The target was translation initiation factor IF-1 from the Patescibacteria group.

Target sequence: MSDQKQKEDGTIIDALPDTKFKVKLNDGREILAYLAGKMRINYIKVMIGDKVTLELSPDGTKGRIIFRK

Starting nanobody, numbered sequentially along the chain: QVQLQESGGGLVQAGGSLRLSCAASGGTVSDYAMGWFRQAPGKEREFVAASSRSGRSTYYADSVRGRFTISRDNAKNTVYLEMNSLKPEDTAVYYCAAENRDDDLLLEEDFAYFWGQGTQVTVSS

Co-folded model of the target and the binder:
Amino acid sequence: MSDQKQKEDGTIIDALPDTKFKVKLNDGREILAYLAGKMRINYIKVMIGDKVTLELSPDGTKGRIIFRK
Amino acid sequence: QVQLQESGGGLVQAGGSLRLSCAASGGTVSDYAMGWFRQAPGKEREFVAASSRSGRSTYYADSVRGRFTISRDNAKNTVYLEMNSLKPEDTAVYYCAAENRDDDLLLEEDFAYFWGQGTQVTVSS
């Protein structure tokens, strides 16, 4: 079995300096996230209110946004 | 689960060269974006070099570009860091890291799930 990256859905609730975001997950957690490299190279932007899918870091403390719904 | 083991570190004079190896077991390196990081005493870990799964994309920290080369040998299930023109400021513990990816993009440090235990490189004047 390969590693399984943990994915969660959430909503962007704040835009922070250095292109970081606060995201409220559907389970109620709020985490700091940034755009994953594949979104940045494709010039995909997000704003407060957007529904997004995140991958969580191994310790669950950070997210990278991989998809804007 | 892939396991990573670095080797090839040691003591070298400034201007010298070393090649580090990162041998993988329990997984196949061609499934992974790979990277090298280093940490000197009292400093934060810093990025050194990265290779996409295929090796078609590579990227280097400014401090090592032109001197260090990341490469792969899939037959040996091993990734290398060739270090030339070494300087005392290259002294650090060097770690290899892996992120399982389904695309050919470079690894992102906070999402690298697998890390080796490190190999010491010491560059003397």

Every structure and effect described here came from a computer model of the interface, and none was measured.

## Candidate 1: position 112

The first substitution was A to V at position 112, in the binder's CDR3, where the alanine only grazed target P58. The candidate came out behind the starting design in the prediction. The model could not place it reliably, and so faint an original contact did not explain why. The starting design remained the template.

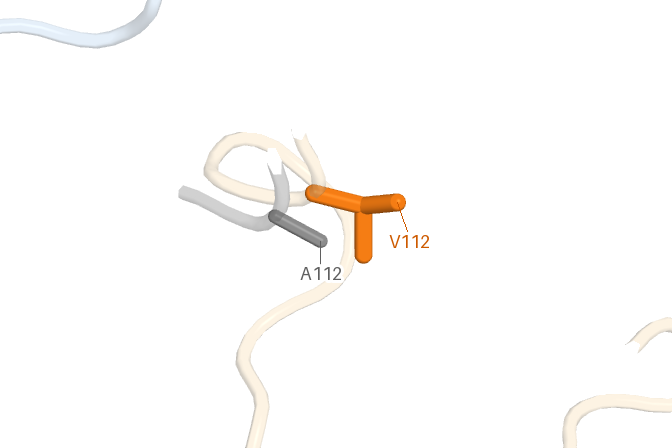
A to V at position 112, with the old side chain gray and the new one orange; target residues, blue in the close-ups, were too distant to draw. The close-ups each come from a single predicted structure, whose polar contacts are dashed; the description keeps to bonds found in a majority of the models.

## Candidate 2: position 99

E to K at position 99 reversed a CDR3 charge. The glutamate formed salt bridges with target K5 and R64, although it also lay near the acidic E55. Predicted affinity fell, and no dependable binding geometry emerged. A lysine would probably be repelled by the two basic residues that the glutamate had attracted.

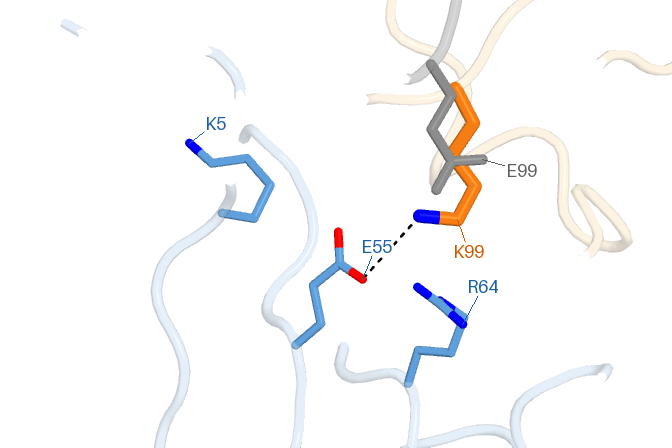
E to K at position 99, with target K5, E55 and R64.

## Candidate 3: positions 108, 111 and 113

Three CDR3 substitutions came together: E to V at position 108, F to E at position 111 and Y to S at position 113. E108 had a salt bridge to target R64 and hydrogen bonds to Y34 and the G37 backbone. F111 lay against target Y34, E55, L56, S57, G63 and R64, while Y113 touched K5 and P58 and hydrogen-bonded to the L56 backbone.

The combination was predicted to be harmful, and its placement was uncertain. It gave up a charge pair and two aromatic rings at once, so no one loss could be blamed.

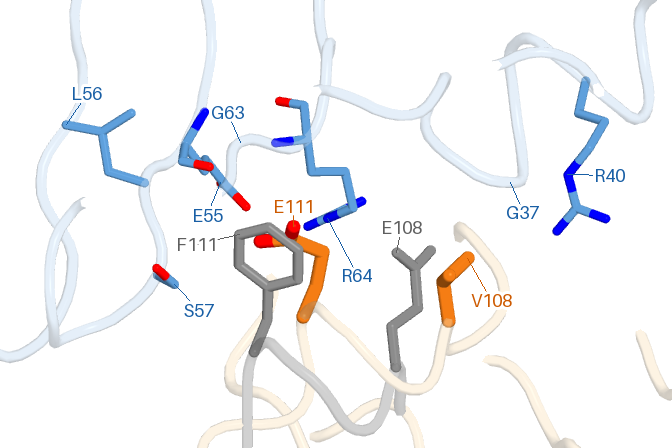
F to E at position 111 and E to V at position 108, with target residues including G37, E55, L56 and R64.

## Candidate 4: position 99

E to I at position 99 put a branched hydrocarbon in place of the glutamate bridging target K5 and R64. This candidate was predicted to bind worse and could not be docked with confidence. Since both neutralizing and reversing the charge had cost something, the salt bridges probably outweighed any repulsion from target E55.

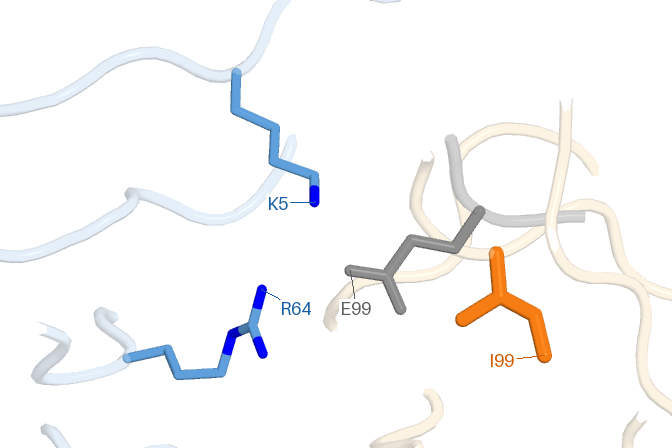
I in place of E at position 99, with target K5 and R64.

## Candidate 5: position 101

R to V at position 101 removed a CDR3 arginine that sat close to another positive charge, target R64. Predicted affinity rose, and the candidate became the template. The valine only brushed target K5, and binder E108 lost its close packing with R64 while keeping the salt bridge. With so little new contact, relief of charge repulsion was the likeliest reason.

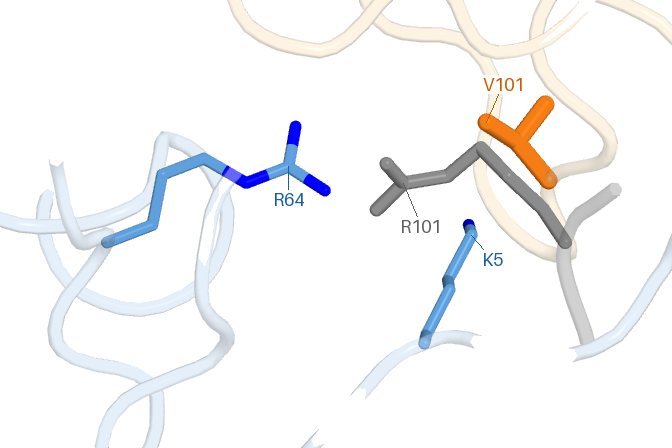
R to V at position 101, with target K5 and R64.

## Candidate 6: position 111

In the new template, F111 rested on target Y34, L56, S57, G63 and R64. The substitution F to L at position 111 kept a hydrophobic side chain but removed the ring. It came out far behind in the prediction, with no trustworthy arrangement of the complex. Hydrophobicity alone seemed insufficient, perhaps because branched leucine could not cover the patch as a flat ring did.

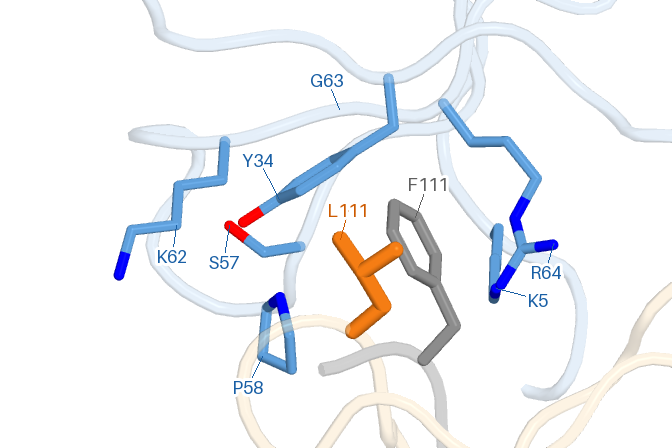
F to L at position 111, with target residues including Y34, S57, G63 and R64.

## Candidate 7: position 111

F to N at position 111 offered the same patch, between target Y34 and the stretches around L56 and R64, a small amide. The substitution was predicted to be harmful and left the binder's position unresolved. Lost ring packing was the likely cause, though the contacts did not explain why asparagine cost less than leucine.

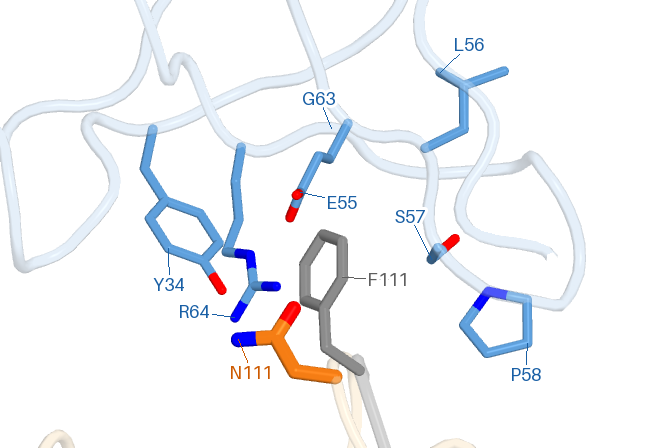
F to N at position 111, overlaid on the template's pose, with target residues including Y34, L56 and R64.

## Candidate 8: positions 99, 103 and 111

This candidate combined E to F at position 99, D to E at position 103 and F to M at position 111, all in CDR3. E99 paired with target K5 and R64, D103 leaned against target K38, and F111 covered the patch beside target Y34. Predicted affinity fell steeply, and the model settled on no clear complex. Losing either the salt bridges or the ring could have contributed, and the longer acid at 103 could not be judged separately.

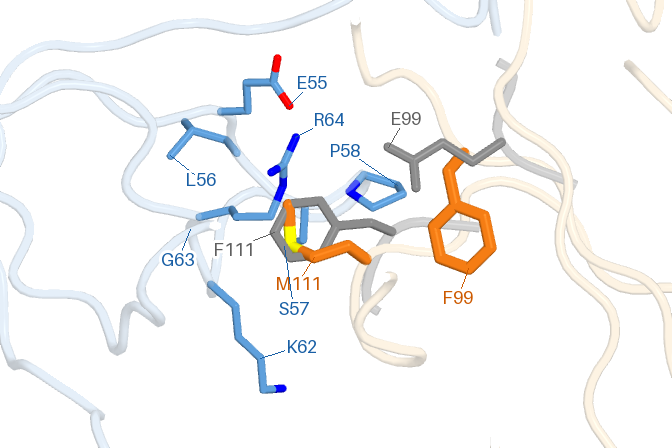
F to M at position 111 and E to F at position 99, with target residues including E55, L56 and R64.

## Candidate 9: positions 56, 101 and 113

The substitutions were R to D at position 56 in CDR2, and V to I at position 101 and Y to D at position 113 in CDR3. Binder R56 had no lasting contact, and V101 just reached target K5. Y113 lay against target K5 and P58 and bonded to the L56 backbone.

The set was predicted to bind worse, without a reliable binding mode. The tyrosine had the most contacts to lose, but its part was not isolated.

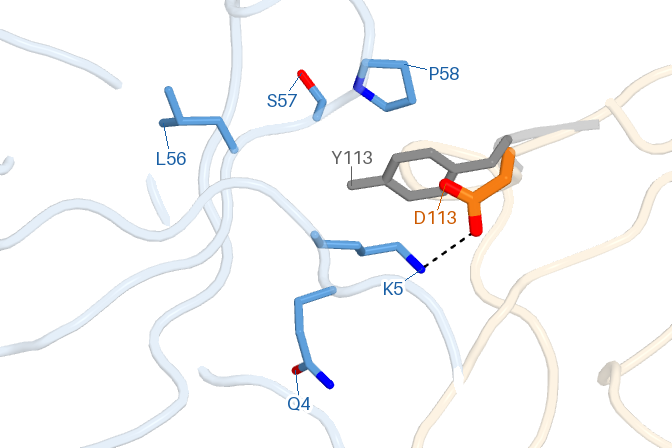
Y to D at position 113, with target Q4, K5, L56, S57 and P58.

## Candidate 10: position 111

F to A at position 111 trimmed the side chain lying on target Y34, L56, S57, G63 and R64 to a methyl group. The prediction put it far behind the template and gave it no firm placement. Alanine adds little bulk that could clash, so the result suggested that the ring itself supplied important packing.

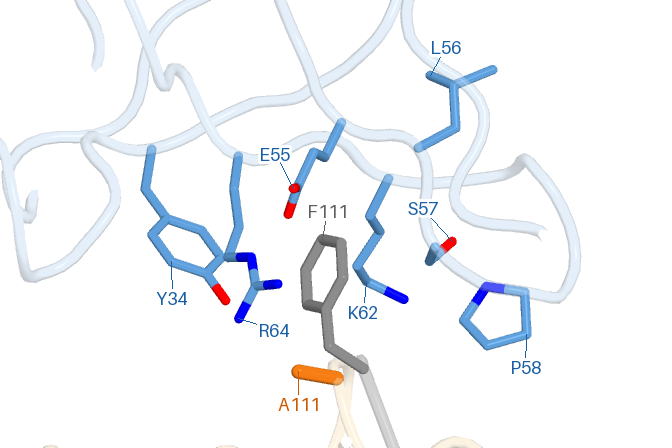
F to A at position 111, superimposed on the template's pose, with target residues including Y34, L56 and R64.

## Candidate 11: position 110

D to L at position 110 replaced a CDR3 aspartate that lay against target K62 and formed a salt bridge with it. The substitution was predicted to be very harmful, and the modelled complex was unreliable. Leucine is similar in shape but uncharged, which pointed to a need for an acidic or at least polar group here.

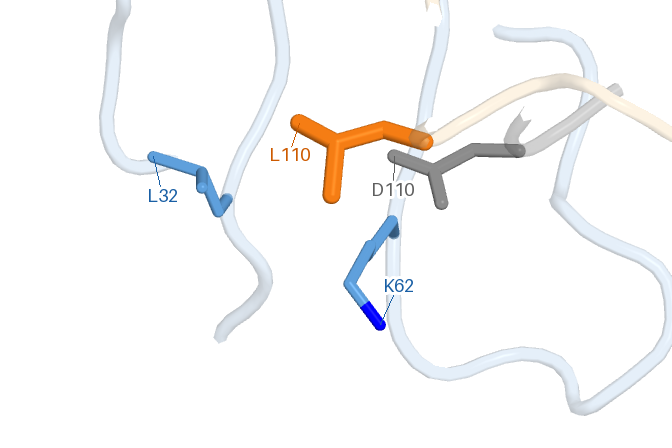
D to L at position 110, with target L32 and K62.

## Candidate 12: positions 111, 113 and 114

Three CDR3 aromatics changed: F to W at position 111, Y to V at position 113 and F to H at position 114. F111 occupied the patch by target Y34, Y113 touched target K5, L56 and P58, and F114 made no consistent contact in this template. The candidate was predicted to bind much worse and found no convincing position. Tryptophan may have been too large, but the accompanying substitutions left that open.

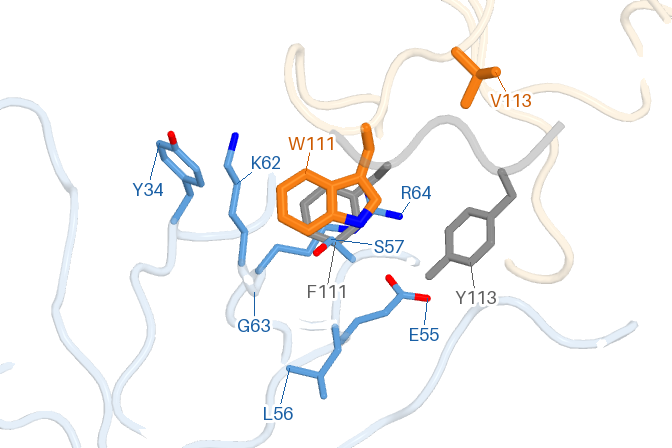
F to W at position 111 and Y to V at position 113, with target residues including Y34, L56, S57 and R64.

## Candidate 13: position 108

E to D at position 108 shortened an acid that touched and hydrogen-bonded to target Y34 and paired with target R64. It was predicted to be harmless, with no real gain, and the template stayed as it was. The aspartate kept all these interactions, and binder D110 added a hydrogen bond to Y34. Either chain length could apparently reach the same partners.

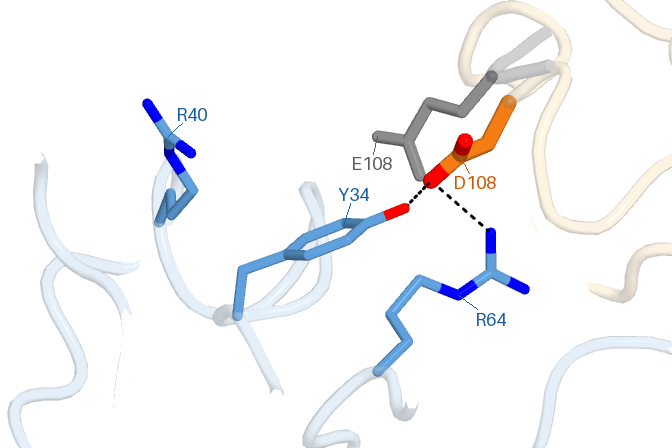
E to D at position 108, with target Y34, R40 and R64.

## Candidate 14: positions 99, 102 and 105

This CDR3 set comprised E to D at position 99, D to N at position 102 and L to N at position 105. E99 had salt bridges to target K5 and R64, D102 had one to target K38, and L105 nestled against target G37, K38 and I41.

Predicted affinity dropped sharply, and the docking became uncertain. Shorter reach at 99, lost charge at 102 and lost hydrophobic contact at 105 were all plausible causes.

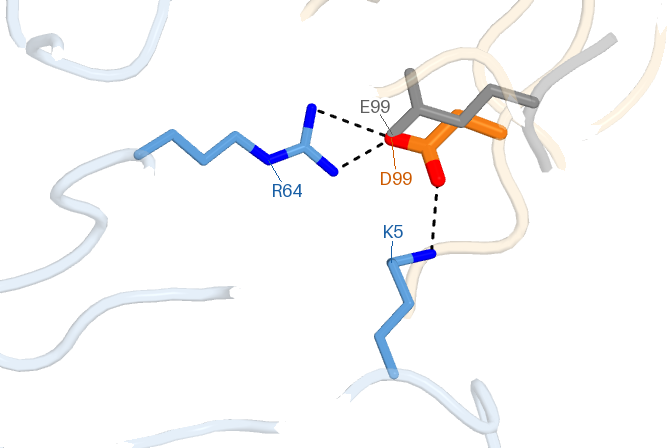
E to D at position 99, with target K5 and R64.

## Candidate 15: position 111

F to Q at position 111 put a flexible amide where the ring met target Y34, L56, S57, G63 and R64. This candidate was predicted to bind far worse, with no well-defined complex. Aliphatic and polar replacements alike had now lost ground, consistent with a site shaped for a flat ring.

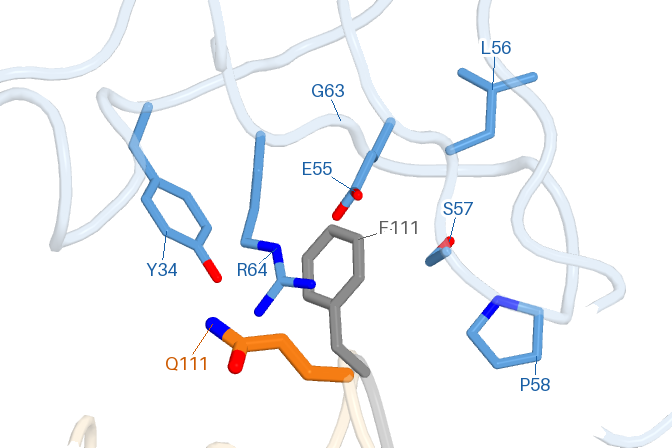
F to Q at position 111, laid over the template's pose, with target residues including Y34, L56 and R64.

## Candidate 16: positions 59, 108 and 113

Y to F at position 59 in CDR2 accompanied E to Y at position 108 and Y to N at position 113 in CDR3. Y59 had no stable target contact, and E108 engaged target Y34 and R64. Y113 touched target K5 and P58 and bonded to the L56 backbone.

The candidate came out far ahead in the prediction and became the template. The binder shifted on the target, with F59 now lying against target R40 and I41. Y108 gave up the salt bridge but rested on target Y34 and L35, with hydrogen bonds to the L35 backbone and to R40. N113 only skimmed target K5 and P58.

Elsewhere, binder D104 gained hydrogen bonds to the backbone of target G37 and K38, L107 met G37, and E99 no longer sat near target E55. Binder D102 and L105 lost their contacts with K38. A better fit around the target's G37 to I41 helix probably explained the gain, though no single substitution could be credited.

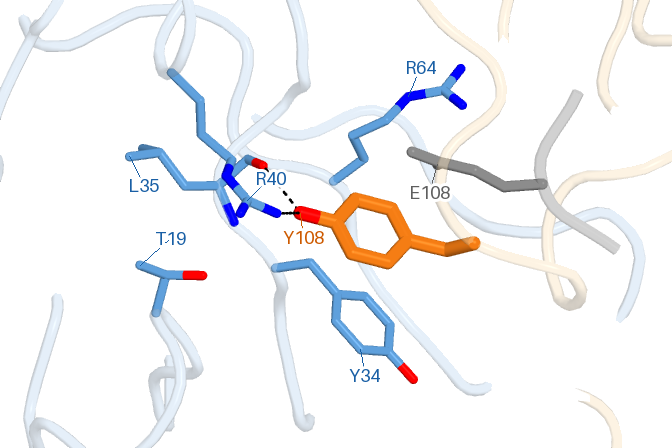
E to Y at position 108, with target T19, Y34, L35, R40 and R64.

## Candidate 17: position 108

Y to A at position 108 removed the ring on target Y34 and L35 along with its hydrogen bonds to L35 and R40. Predicted affinity fell a long way, and the binder could no longer be placed securely. The shifted arrangement apparently depended on this tyrosine, although that did not show it had produced the earlier gain alone.

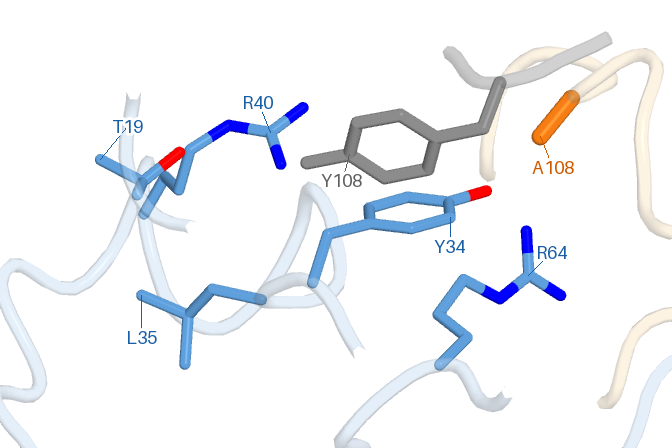
Y to A at position 108, with target T19, Y34, L35, R40 and R64.

## Candidate 18: positions 104, 105 and 110

The CDR3 substitutions were D to N at position 104, L to Y at position 105 and D to Y at position 110. D104 bonded to the backbone of target G37 and K38, and L105 touched target G37 and I41. D110 paired with target K62 and hydrogen-bonded to Y34.

Together they were predicted to be very harmful, leaving the binding geometry in doubt. Removing two acids from beside a basic surface may have mattered, as may crowding by the new rings.

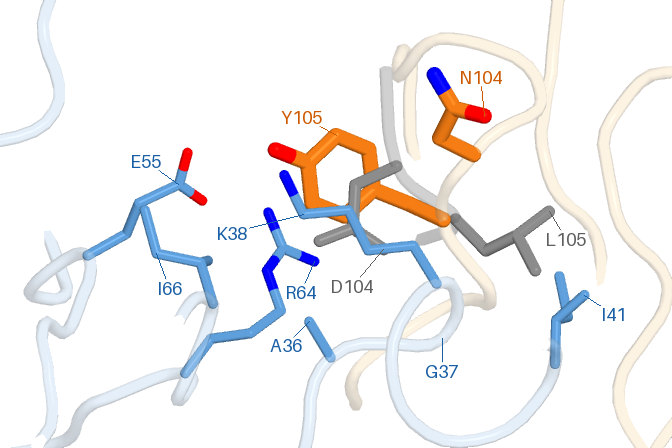
L to Y at position 105 and D to N at position 104, with target residues including G37, K38, I41 and R64.

## Candidate 19: position 29

V to F at position 29 enlarged a CDR1 residue that had no regular contact with the target. The candidate was predicted to bind better and became the template. The phenylalanine made no lasting contact either, so the contacts did not explain the gain. An indirect effect on loop shape was one possibility.

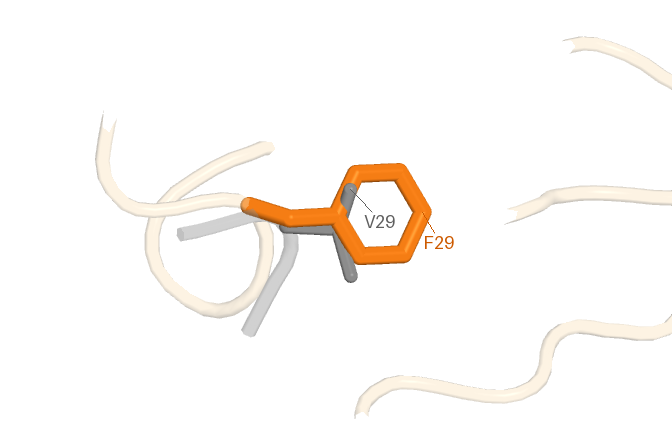
V to F at position 29, with no target residue near enough to draw.

## The resulting design

Candidate 19 was the best overall, carrying F29, F59, V101, Y108 and N113. It was predicted to bind far better than the starting nanobody, and its interface was modelled with confidence.

Final sequence: QVQLQESGGGLVQAGGSLRLSCAASGGTFSDYAMGWFRQAPGKEREFVAASSRSGRSTFYADSVRGRFTISRDNAKNTVYLEMNSLKPEDTAVYYCAAENVDDDLLLYEDFANFWGQGTQVTVSS

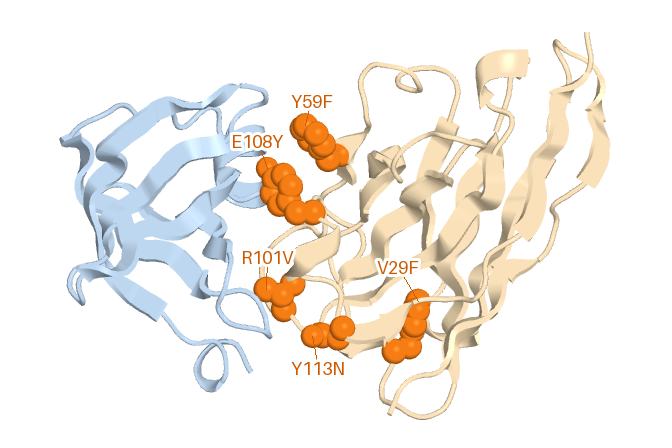
The final complex, with the target pale blue, the binder pale orange and the side chains that differ from the start shown as orange spheres.

## What the target wanted

The predictions favored a CDR3 with two aromatic anchors: F111 on target Y34, L56, S57, G63 and R64, and Y108 packing and hydrogen-bonding around target Y34, L35 and R40. Hydrophobic F59, L105 and L107 covered the target's helix at G37, R40 and I41, though their individual contributions were not isolated.

Around these, the predictions favored acids facing the basic surface. In the final model, binder E99 paired with target K5 and R64, and D104 paired with R64 while bonding to the G37 and K38 backbone. Binder D110 lay against target K62 and hydrogen-bonded to Y34. Neutral valine was preferred to arginine at 101, and phenylalanine to valine at 29, the latter for no evident reason.

The things to avoid, by these predictions, were positive charge near target R64, hydrocarbon side chains in place of the acids at 99 and 110, stripping the ring from Y108, and replacing F111.